Designing a minibinder for Synechocystis slr1840

The binder covers a surface of slr1840, an uncharacterized Synechocystis protein, where loops run beside helices and strands, mixing nonpolar side chains with charged ones. All structures and binding outcomes here are computed, not measured.

Target: MRQILIAPDSFKGTLSAGEVCQIALDVLAPEFDCVAHPLADGGEGTLEAIANNLDGQWQTVRVQGPLPDQTVDACYLWLPQEETAVIEMARASGLPLVPVGEHNPEIATSYGTGELITHAARRGAKQIQLAIGGSATNDAGLGLLMALGWQFLDSQGQSVGWGGQALGKVAEIIPPVLNAFPQVTVLCDVTNPFYGANGAAQVYAPQKGADPAMVQRLDQGLRHFARVVREFDGFEINFPRAGAAGGMGGGVAWALETKIESGFTAIAKLTQLEQAMAGCDLVITGEGCFDHQSPQGKVVGGVLELAKKINKPAIIVAGQCQLSQTVLPNVLKIFSLVGPDMPLEKALQHPQTALKKRLVQVKQYLIQSQN

Starting binder: SEEKWEKLEEVEELARQIRHLAKLIQYIAYYLKKRGDKDAADKLRELAQRIRDLAEKFHETGNPEYLKQAAELVEEVAELIDEVLEKAEKTGDPRLAKWAEELAEWIEELAERLEK

This is the structural model for those sequences.
């Protein structure tokens, strides 16, 4: 019996990676030996994909929200066997937590994310995977670091407070003692530097609610903070990826000696994707990709690259496929949910039906190709 | 191999701990400078930079010679921390005394790990 690894991303906005796997199991399992391995890229669905692959314990913690007078119940995933916590910054400090019309990266704080990290460390985590997508903040991780015991003082010896507005006030840095602190890995796929024309403020603060004057203030704050960090211990904070999550990438790299990995790479390592793939004859992967304007799917690309590396054939099932088979040598066939028999509107309204229909075609293709 | 990955993780963890020690030493140096104890501040700042540089070389190469050199500098820091503690007692500076005691404890823990 042919063994098939089913390793998809979510079909964002319609089906979780787990749901995609379940539909594929329901269609294929009578004829094939299927193994579900739902994936994510460090964004939406990351904790759920990991929970589907590993024995984890959801931890719910009441923490500081992005607004100063806001608390939220935020959850993270504790993996006791791996001694690892997986934390999504957006669950404590994310833009969706901020009411429409109240978006303001000058006041939004990452403090609650630091509280999640503290909780995980006290629970015994030796490793923390920190997904930083979807943040409301432009504070360079100051809030997060303050929750860990860092003090940032102005020229009068007072706390600079929270938010992007605090960055320009920093005159003195007082670190905590962080004995036996867990290794933090930031899951990040953007390459923006800390400040400047392509930096955190200029590129990302507008979508967090910053008008042009605020963008300039935030960028100047980041530049000032970079100078103070350099004067403190010589660290050059303005490097590629440092601008991620409003400067969080740079701030935690400096303060916590974090590693930075792509979200897919970190999740693939944690869930042992290569080992699972080595044990199969074929890989089925896929993504929603219903919007022509969407960025390229990093899960599909990563799965295909790994499959090529270990010489495994692959099939792609996607909402609308933009990929060319001529540049994908290990891909046997690409199935698009949207087509003449399934218009885009109908596929979006009935995503399970659309996916099931294409997976039946995948099954028929595989049965016919066994010769 | 799994053994190669475990060895790399140990080097990275130890290098990270040594770099964080240097960061704490840098803070004490800044604090002493603000109090006007320029000579002690300059000594600690210089040691912190040398320790940081050795930690980076150790991380880059895995060469235990850099670790041994860092251990020698940590011993110099321990001697200076004793002087800092004595000064804190004379001036009644509880903040300086607390930080110096915490740093001394961490130095002892790190020295024990380096011997293993």
């Amino acid at each position: 019996m042919r063994q098939i690894l089913i390793a998809p991303d979510s079909f964002k906005g319609t089906l979780s990676a787990g749901e995609v796997c379940q539909i594929a199991l329901d269609v294929l399992a009578p004829e094939f030996d299927c193994v579900a391995h739902p994936l994510a890229d460090g964004g939406e669905g990351t904790l759920e994909a990991i929970a589907n692959n590993l024995d984890g314990q959801w931890q719910t913690v009441r923490v500081q929200g992005p607004l100063p007078d806001q608390t939220v119940d935020a959850c993270y995933l504790w993996l006791p066997q791996e001694e690892t916590a997986v934390i999504e910054m957006a669950r404590a400090s994310g833009l969706p937590l901020v009411p429409v019309g109240e978006h303001n990266p000058e006041i939004a704080t990452s403090y609650g994310t630091g509280e999640l990290i503290t909780h995980a460390a006290r629970r015994g985590a030796k490793q923390i995977q920190l997904a930083i997508g979807g943040s409301a903040t432009n504070d360079a991780g100051l809030g997060l670091l303050m929750a860990l015991g860092w003090q940032f003082l102005d020229s009068q010896g007072q706390s600079v407070g929270w938010g992007g507005q605090a960055l320009g006030k920093v005159a003195e840095i007082i670190p905590p003692v962080l004995n036996a602190f867990p290794q933090v890995t930031v899951l990040c796929d953007v390459t923006n530097p800390f400040y400047g024309a392509n930096g955190a403020a200029q590129v990302y603060a507008p979508q967090k609610g910053a008008d042009p004057a605020m963008v300039q203030r935030l960028d100047q704050g980041l530049r000032h903070f970079a100078r103070v960090v350099r004067e403190f211990d010589g660290f050059e904070i303005n490097f590629p990826r440092a601008g991620a999550a409003g400067g969080m990438g740079g701030g935690v790299a400096w303060a916590l000696e974090t590693k930075i990995e792509s979200g897919f790479t970190a999740i693939a390592k944690l869930t042992q994707l290569e080992q699972a793939m080595a044990g199969c004859d074929l890989v089925i992967t896929g993504e929603g990709c219903f919007d022509h304007q969407s960025p390229q799917g990093k899960v599909v690309g990563g799965v295909l690259e790994l499959a090529k590396k270990i010489n495994k054939p692959a099939i792609i099932v996607a909402g609308q496929c933009q990929l060319s088979q001529t540049v994908l040598p290990n891909v046997l066939k690409i199935f698009s949910l949207v087509g003449p028999d399934m218009p885009l509107e109908k596929a979006l309204q009935h995503p399970q039906t659309a996916l099931k229909k294409r997976l039946v075609q995948v099954k028929q293709y595989l049965i016919q190709s066994q010769n | 191999s799994e053994e190669k990955w475990e060895k790399l993780e140990e080097v990275e963890e130890l290098a990270r701990q040594i770099r964080h020690l240097a960061k704490l030493i840098q803070y004490i140096a800044y604090y002493l400078k603000k109090r006007g104890d320029k000579d002690a501040a300059d000594k600690l700042r210089e040691l912190a930079q040398r320790i940081r540089d050795l930690a980076e070389k150790f991380h880059e190469t895995g060469n235990p010679e850099y670790l041994k050199q860092a251990a020698e500098l940590v011993e110099e820091v321990a001697e200076l921390i004793d002087e800092v503690l004595e000064k804190a007692e004379k001036t009644g500076d509880p903040r300086l005394a607390k930080w110096a005691e915490e740093l001394a404890e961490w130095i002892e823990e790190l020295a024990e790990r380096l011997e293993k």

Each candidate is made from the best design so far, the incumbent, and compared with it. The binder has 116 residues, and every target residue mentioned below has a higher number.

1. Claim: the R19T variant and the starting design bind the target about equally. True or false? Prediction: false; the variant binds far worse. R19, on the binder's first helix, rests against the target's E257 and forms a salt bridge with it. Threonine is short and uncharged, and the variant has no reliable modelled pose, suggesting that this pairing helps anchor the helix. R19 stays.

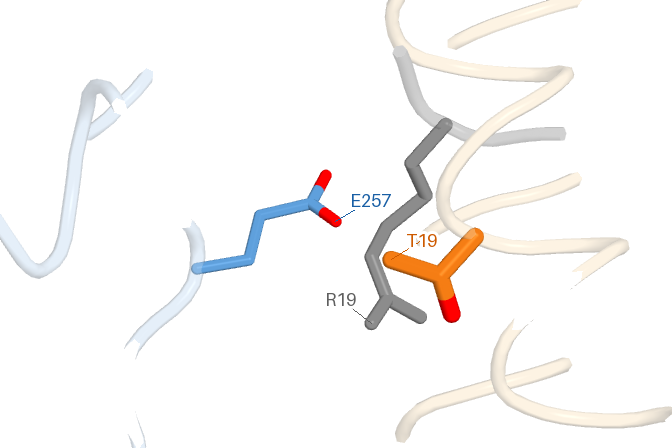
R19T beside target E257, with the old side chain gray, the new one orange and target residues blue. Only one of the repeated predictions is pictured each time, with dashes for its possible hydrogen bonds; a bond that most other predictions lack is treated as absent in the text.

2. Suppose K34T is introduced into helix 1. What happens to binding? Prediction: probably little change at all. K34 only grazes the target's E172, and threonine makes no lasting contact, so there seems to be little to lose. The incumbent stands.

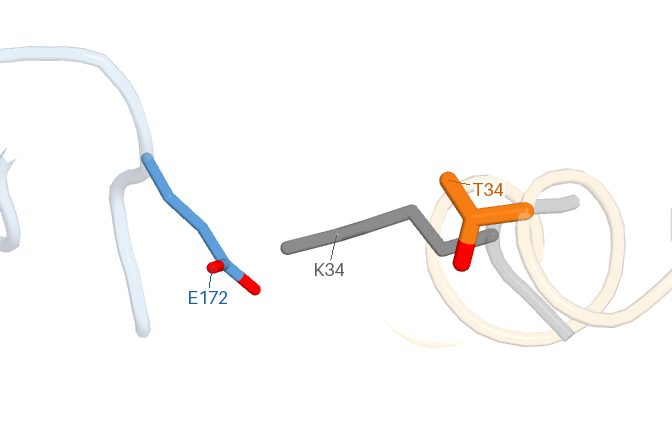
K34T with target E172.

3. Does W99F, on helix 4, make this a weaker binder? Prediction: not weaker; far stronger, in fact. Tryptophan lies against the target's I174 and P175, while phenylalanine touches I174 and V177. Elsewhere, binder K23 gains contact with W254 and a salt bridge to E257. The smaller ring may let the binder settle better on this nonpolar stretch. W99F is kept.

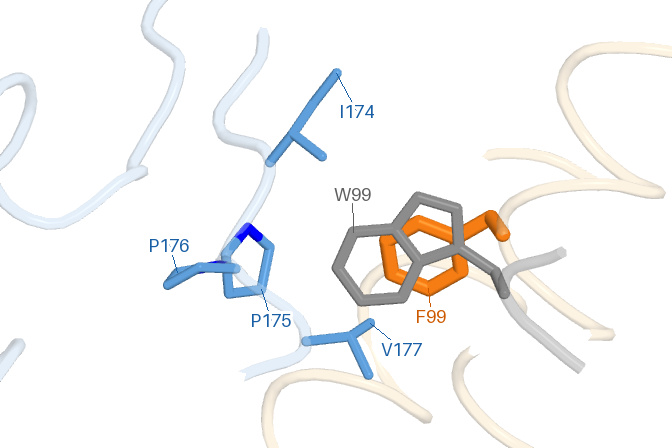
W99F with target I174, P175, P176 and V177.

4. Claim: the Q26L variant and the incumbent bind about equally. True or false? Prediction: true, about equally. On helix 1, Q26 touches the target's F232 and hydrogen-bonds to its backbone. Leucine cannot make that bond and leans on D233 instead. Binder R52 gains a backbone bond to D233 while K23 loses its bridge to E257, so the trades may cancel. Q26L is set aside.

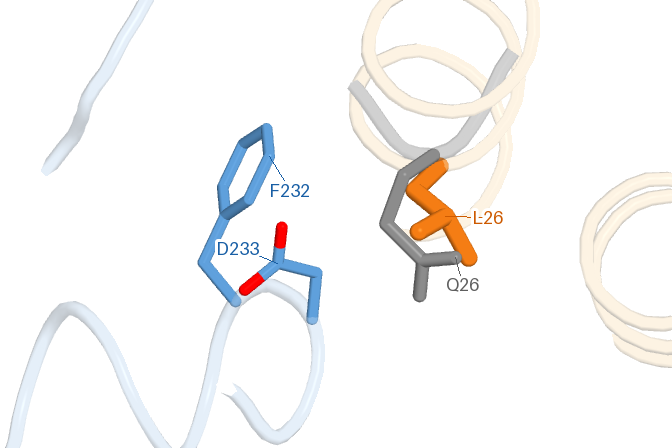
Q26L with target F232 and D233.

5. Suppose the change is Q26Y instead. How does binding respond? Prediction: it probably stays about the same. Tyrosine covers the target's F232 and D233 but gives up glutamine's hydrogen bond. New polar contacts appear elsewhere, while binder H20 leaves W150 and F99 leaves V177, perhaps another even exchange. The incumbent remains.

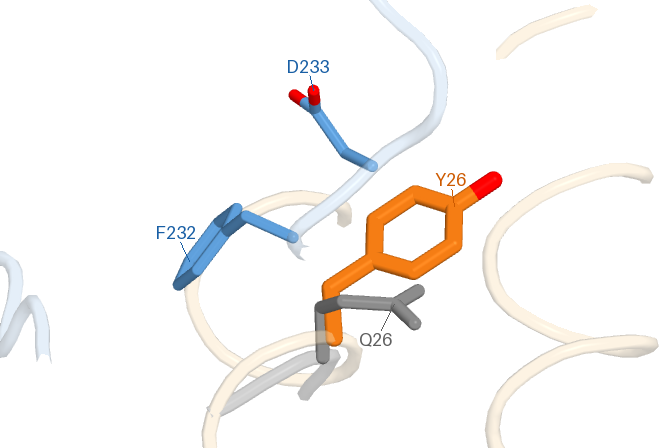
Q26Y with target F232 and D233.

6. Might L24Y, on helix 1, weaken binding? Prediction: yes, by a wide margin. Leucine sits against the target's P175 and V177. Tyrosine keeps both and adds L178, but binder H20 and K23 lose touch with W150, and H20 loses its bond to the P176 backbone. The bulkier side chain probably displaces its neighbors. L24 stays.

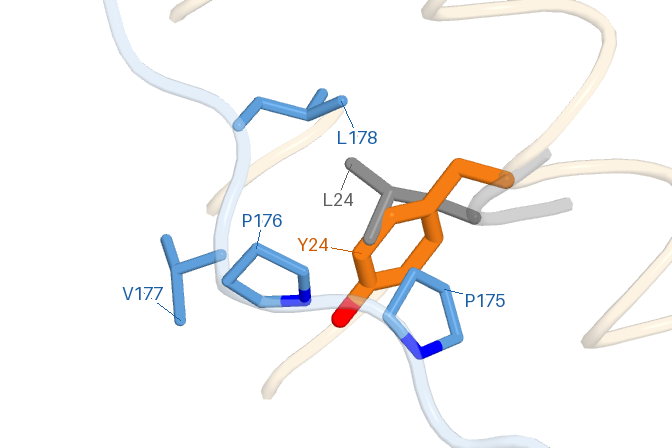
L24Y with target P175, P176, V177 and L178.

7. Claim: the Q26F variant binds about as well as the incumbent. True or false? Prediction: false; it binds better. Phenylalanine trades glutamine's hydrogen bond for packing across the target's F232 and D233, while binder R45 and R52 gain bonds to the backbone from E231 to D233. Tyrosine touches the same pair without benefit, so a ring alone is not the explanation; phenylalanine may fit with less disturbance elsewhere. Q26F is carried forward.

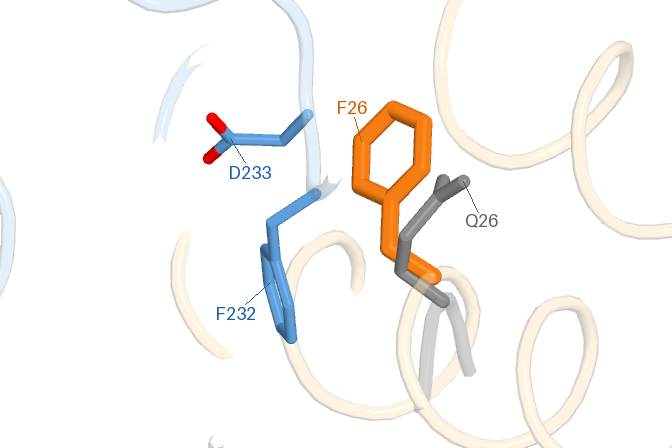
Q26F with target F232 and D233.

8. Suppose helix 2 receives H59E. What happens to binding? Prediction: it likely improves slightly. Neither histidine nor glutamate holds a contact with the target. Binder W106 picks up V177, but the contacts offer no direct explanation for the gain. H59E is kept.

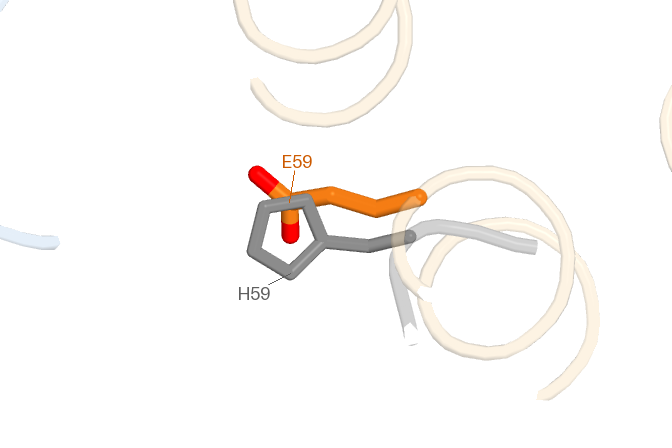
H59E, with no target residue near enough to draw.

9. Do H20F, R95H and W106S together make a weaker binder? Prediction: not weaker, just equivalent. On helix 1, F20 loses histidine's bond to the target's P176 backbone but adds W150 and F181 to its L178 contact. On helix 4, H95 swaps a salt bridge with E172 for packing against I174, and S106 retains only a hydrogen bond to N179 from tryptophan's broad hold on the loop. Gains may offset losses, and none of these changes is kept.

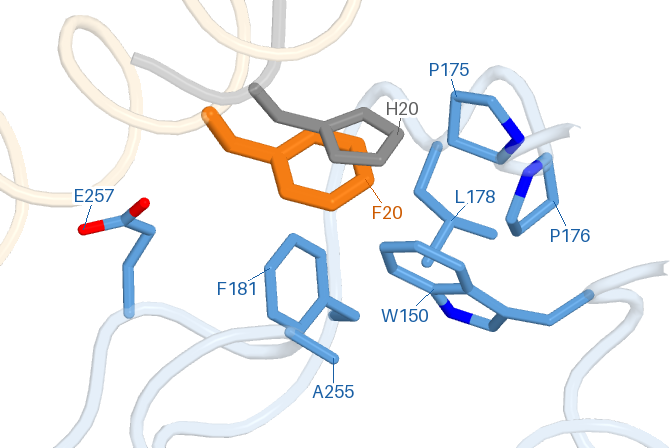
H20F with target residues including W150, P176, L178 and F181.

10. Claim: a candidate with F26R and W106F matches the incumbent's binding. True or false? Prediction: false; it binds far worse. R26 touches the target's D233 but loses F232. F106 keeps V177 but loses tryptophan's packing and hydrogen bonds at L178 and N179. Binder K23 also slips off W150 and F232. Reduced nonpolar contact is a plausible cause, though neither change can be blamed alone. The pair is dropped.

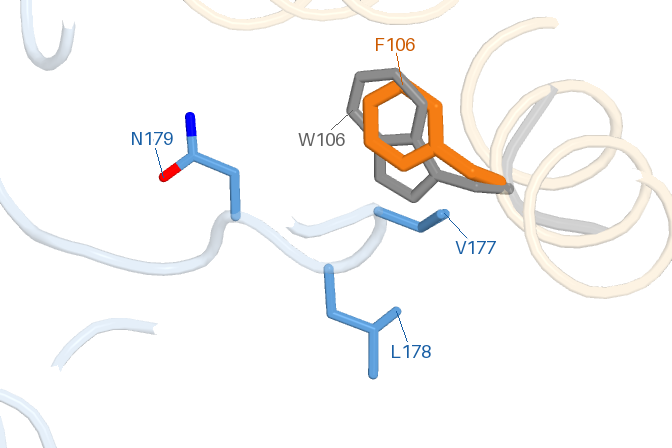
W106F with target V177, L178 and N179.

11. Suppose E12W and R16Q are both made on helix 1. What becomes of binding? Prediction: it probably weakens. E12's salt bridge to the target's K259 disappears, and tryptophan finds no stable partner. Q16 preserves the bond to the F181 backbone but lacks arginine's contacts with Q183 and E257. Either loss could matter, and the incumbent stands.

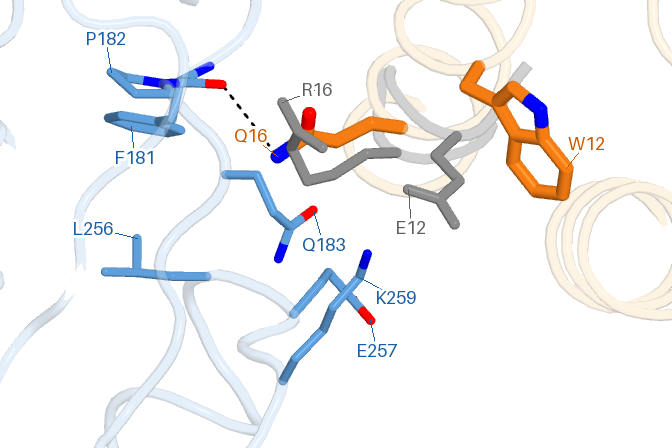
R16Q and E12W with target residues including F181, Q183, E257 and K259.

12. Would combining H20Y, Y30R and W106F weaken the binder? Prediction: no, it binds more strongly. Y20 keeps histidine's contact with the target's L178 and its bond to the P176 backbone, and also reaches W150 and E257. Further along helix 1, R30 exchanges tyrosine's E172 contact for a salt bridge and backbone bond with E231. F106 spans V177 to N179 without tryptophan's hydrogen bonds. Broader packing and a matched charge may both help, but their shares cannot be separated. All three changes are kept.

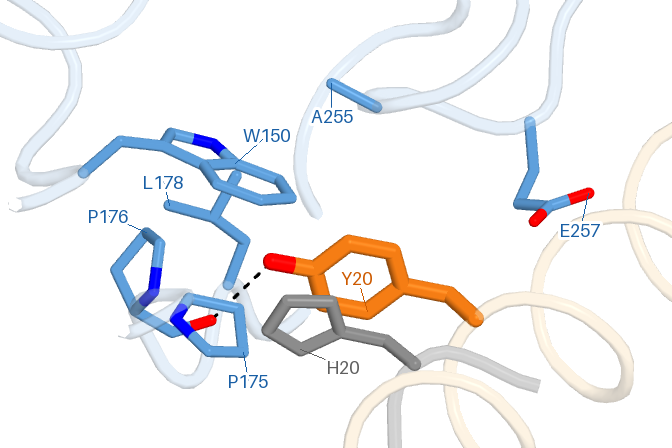
H20Y with target residues including W150, P176, L178 and E257.

13. Claim: F26K, Y27E and R45Y together leave binding about the same. True or false? Prediction: false; binding is far weaker. In the incumbent, F26 and Y27 meet the target's F232, Y27 also covers I173 to P175, and R45 reaches from helix 2 to the E231 and F232 backbone. The variant yields no dependable pose to inspect. Placing charges against a nonpolar patch is a likely cost, as is losing arginine's hydrogen bonds. The incumbent remains.

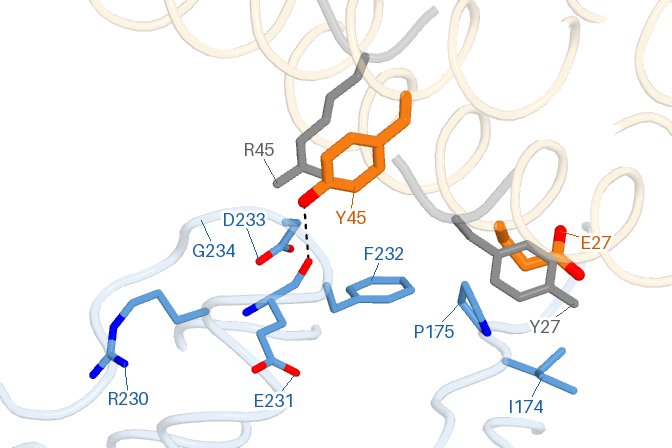
Y27E and R45Y with target residues including I174, P175, E231 and F232.

14. Suppose K23T is introduced into helix 1. How does binding fare? Prediction: probably little changes. Lysine touches the target's W150, F232, W254 and A255 and forms salt bridges with D233 and E257, whereas threonine touches just P175 and F232. The contacts do not explain why so much can be given up. K23 stays.

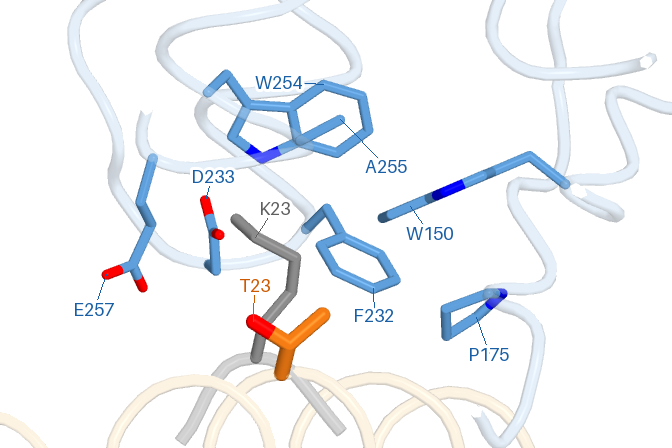
K23T with target residues including W150, P175, F232, D233 and E257.

The best design overall is candidate 12, which carries H20Y, Q26F, Y30R, H59E, W99F and W106F and is predicted to bind far better than the start.

Final binder: SEEKWEKLEEVEELARQIRYLAKLIFYIARYLKKRGDKDAADKLRELAQRIRDLAEKFEETGNPEYLKQAAELVEEVAELIDEVLEKAEKTGDPRLAKFAEELAEFIEELAERLEK

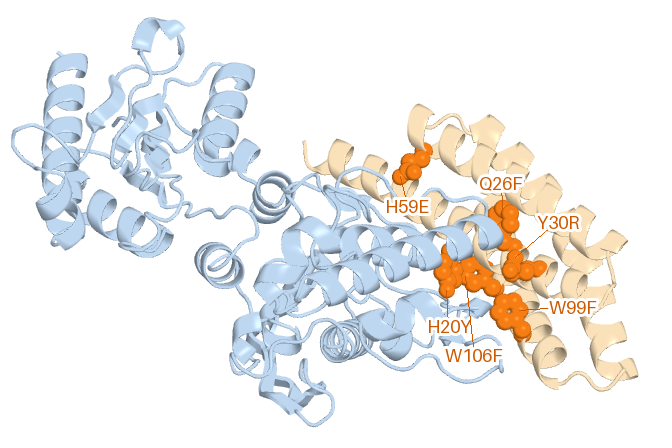
The final complex, with the target pale blue, the binder pale orange and side chains that differ from the start as orange spheres.

What does this target want from a binder? The predictions favor a well-fitted nonpolar center over the target's I173 to L178, W150 and F232. The clearest preferences are phenylalanine at binder positions 99 and 26, and leucine over tyrosine at 24. Aromatic Y20, Y27 and F106 complete that face, though they are tested only in combinations.

Around the center, the predictions favor complementary charges and hydrogen bonds, most clearly binder R19 against target E257. With less direct support, they favor E12 against K259, R30 against E231, and arginines at 16, 45 and 52 reaching the target's backbone. Positions 23 and 34 tolerate threonine. The changes to avoid are those that remove the arginine at 19, crowd position 24, strip the charges from 12 and 16 together or, probably, replace the rings at 26 and 27 with charged side chains.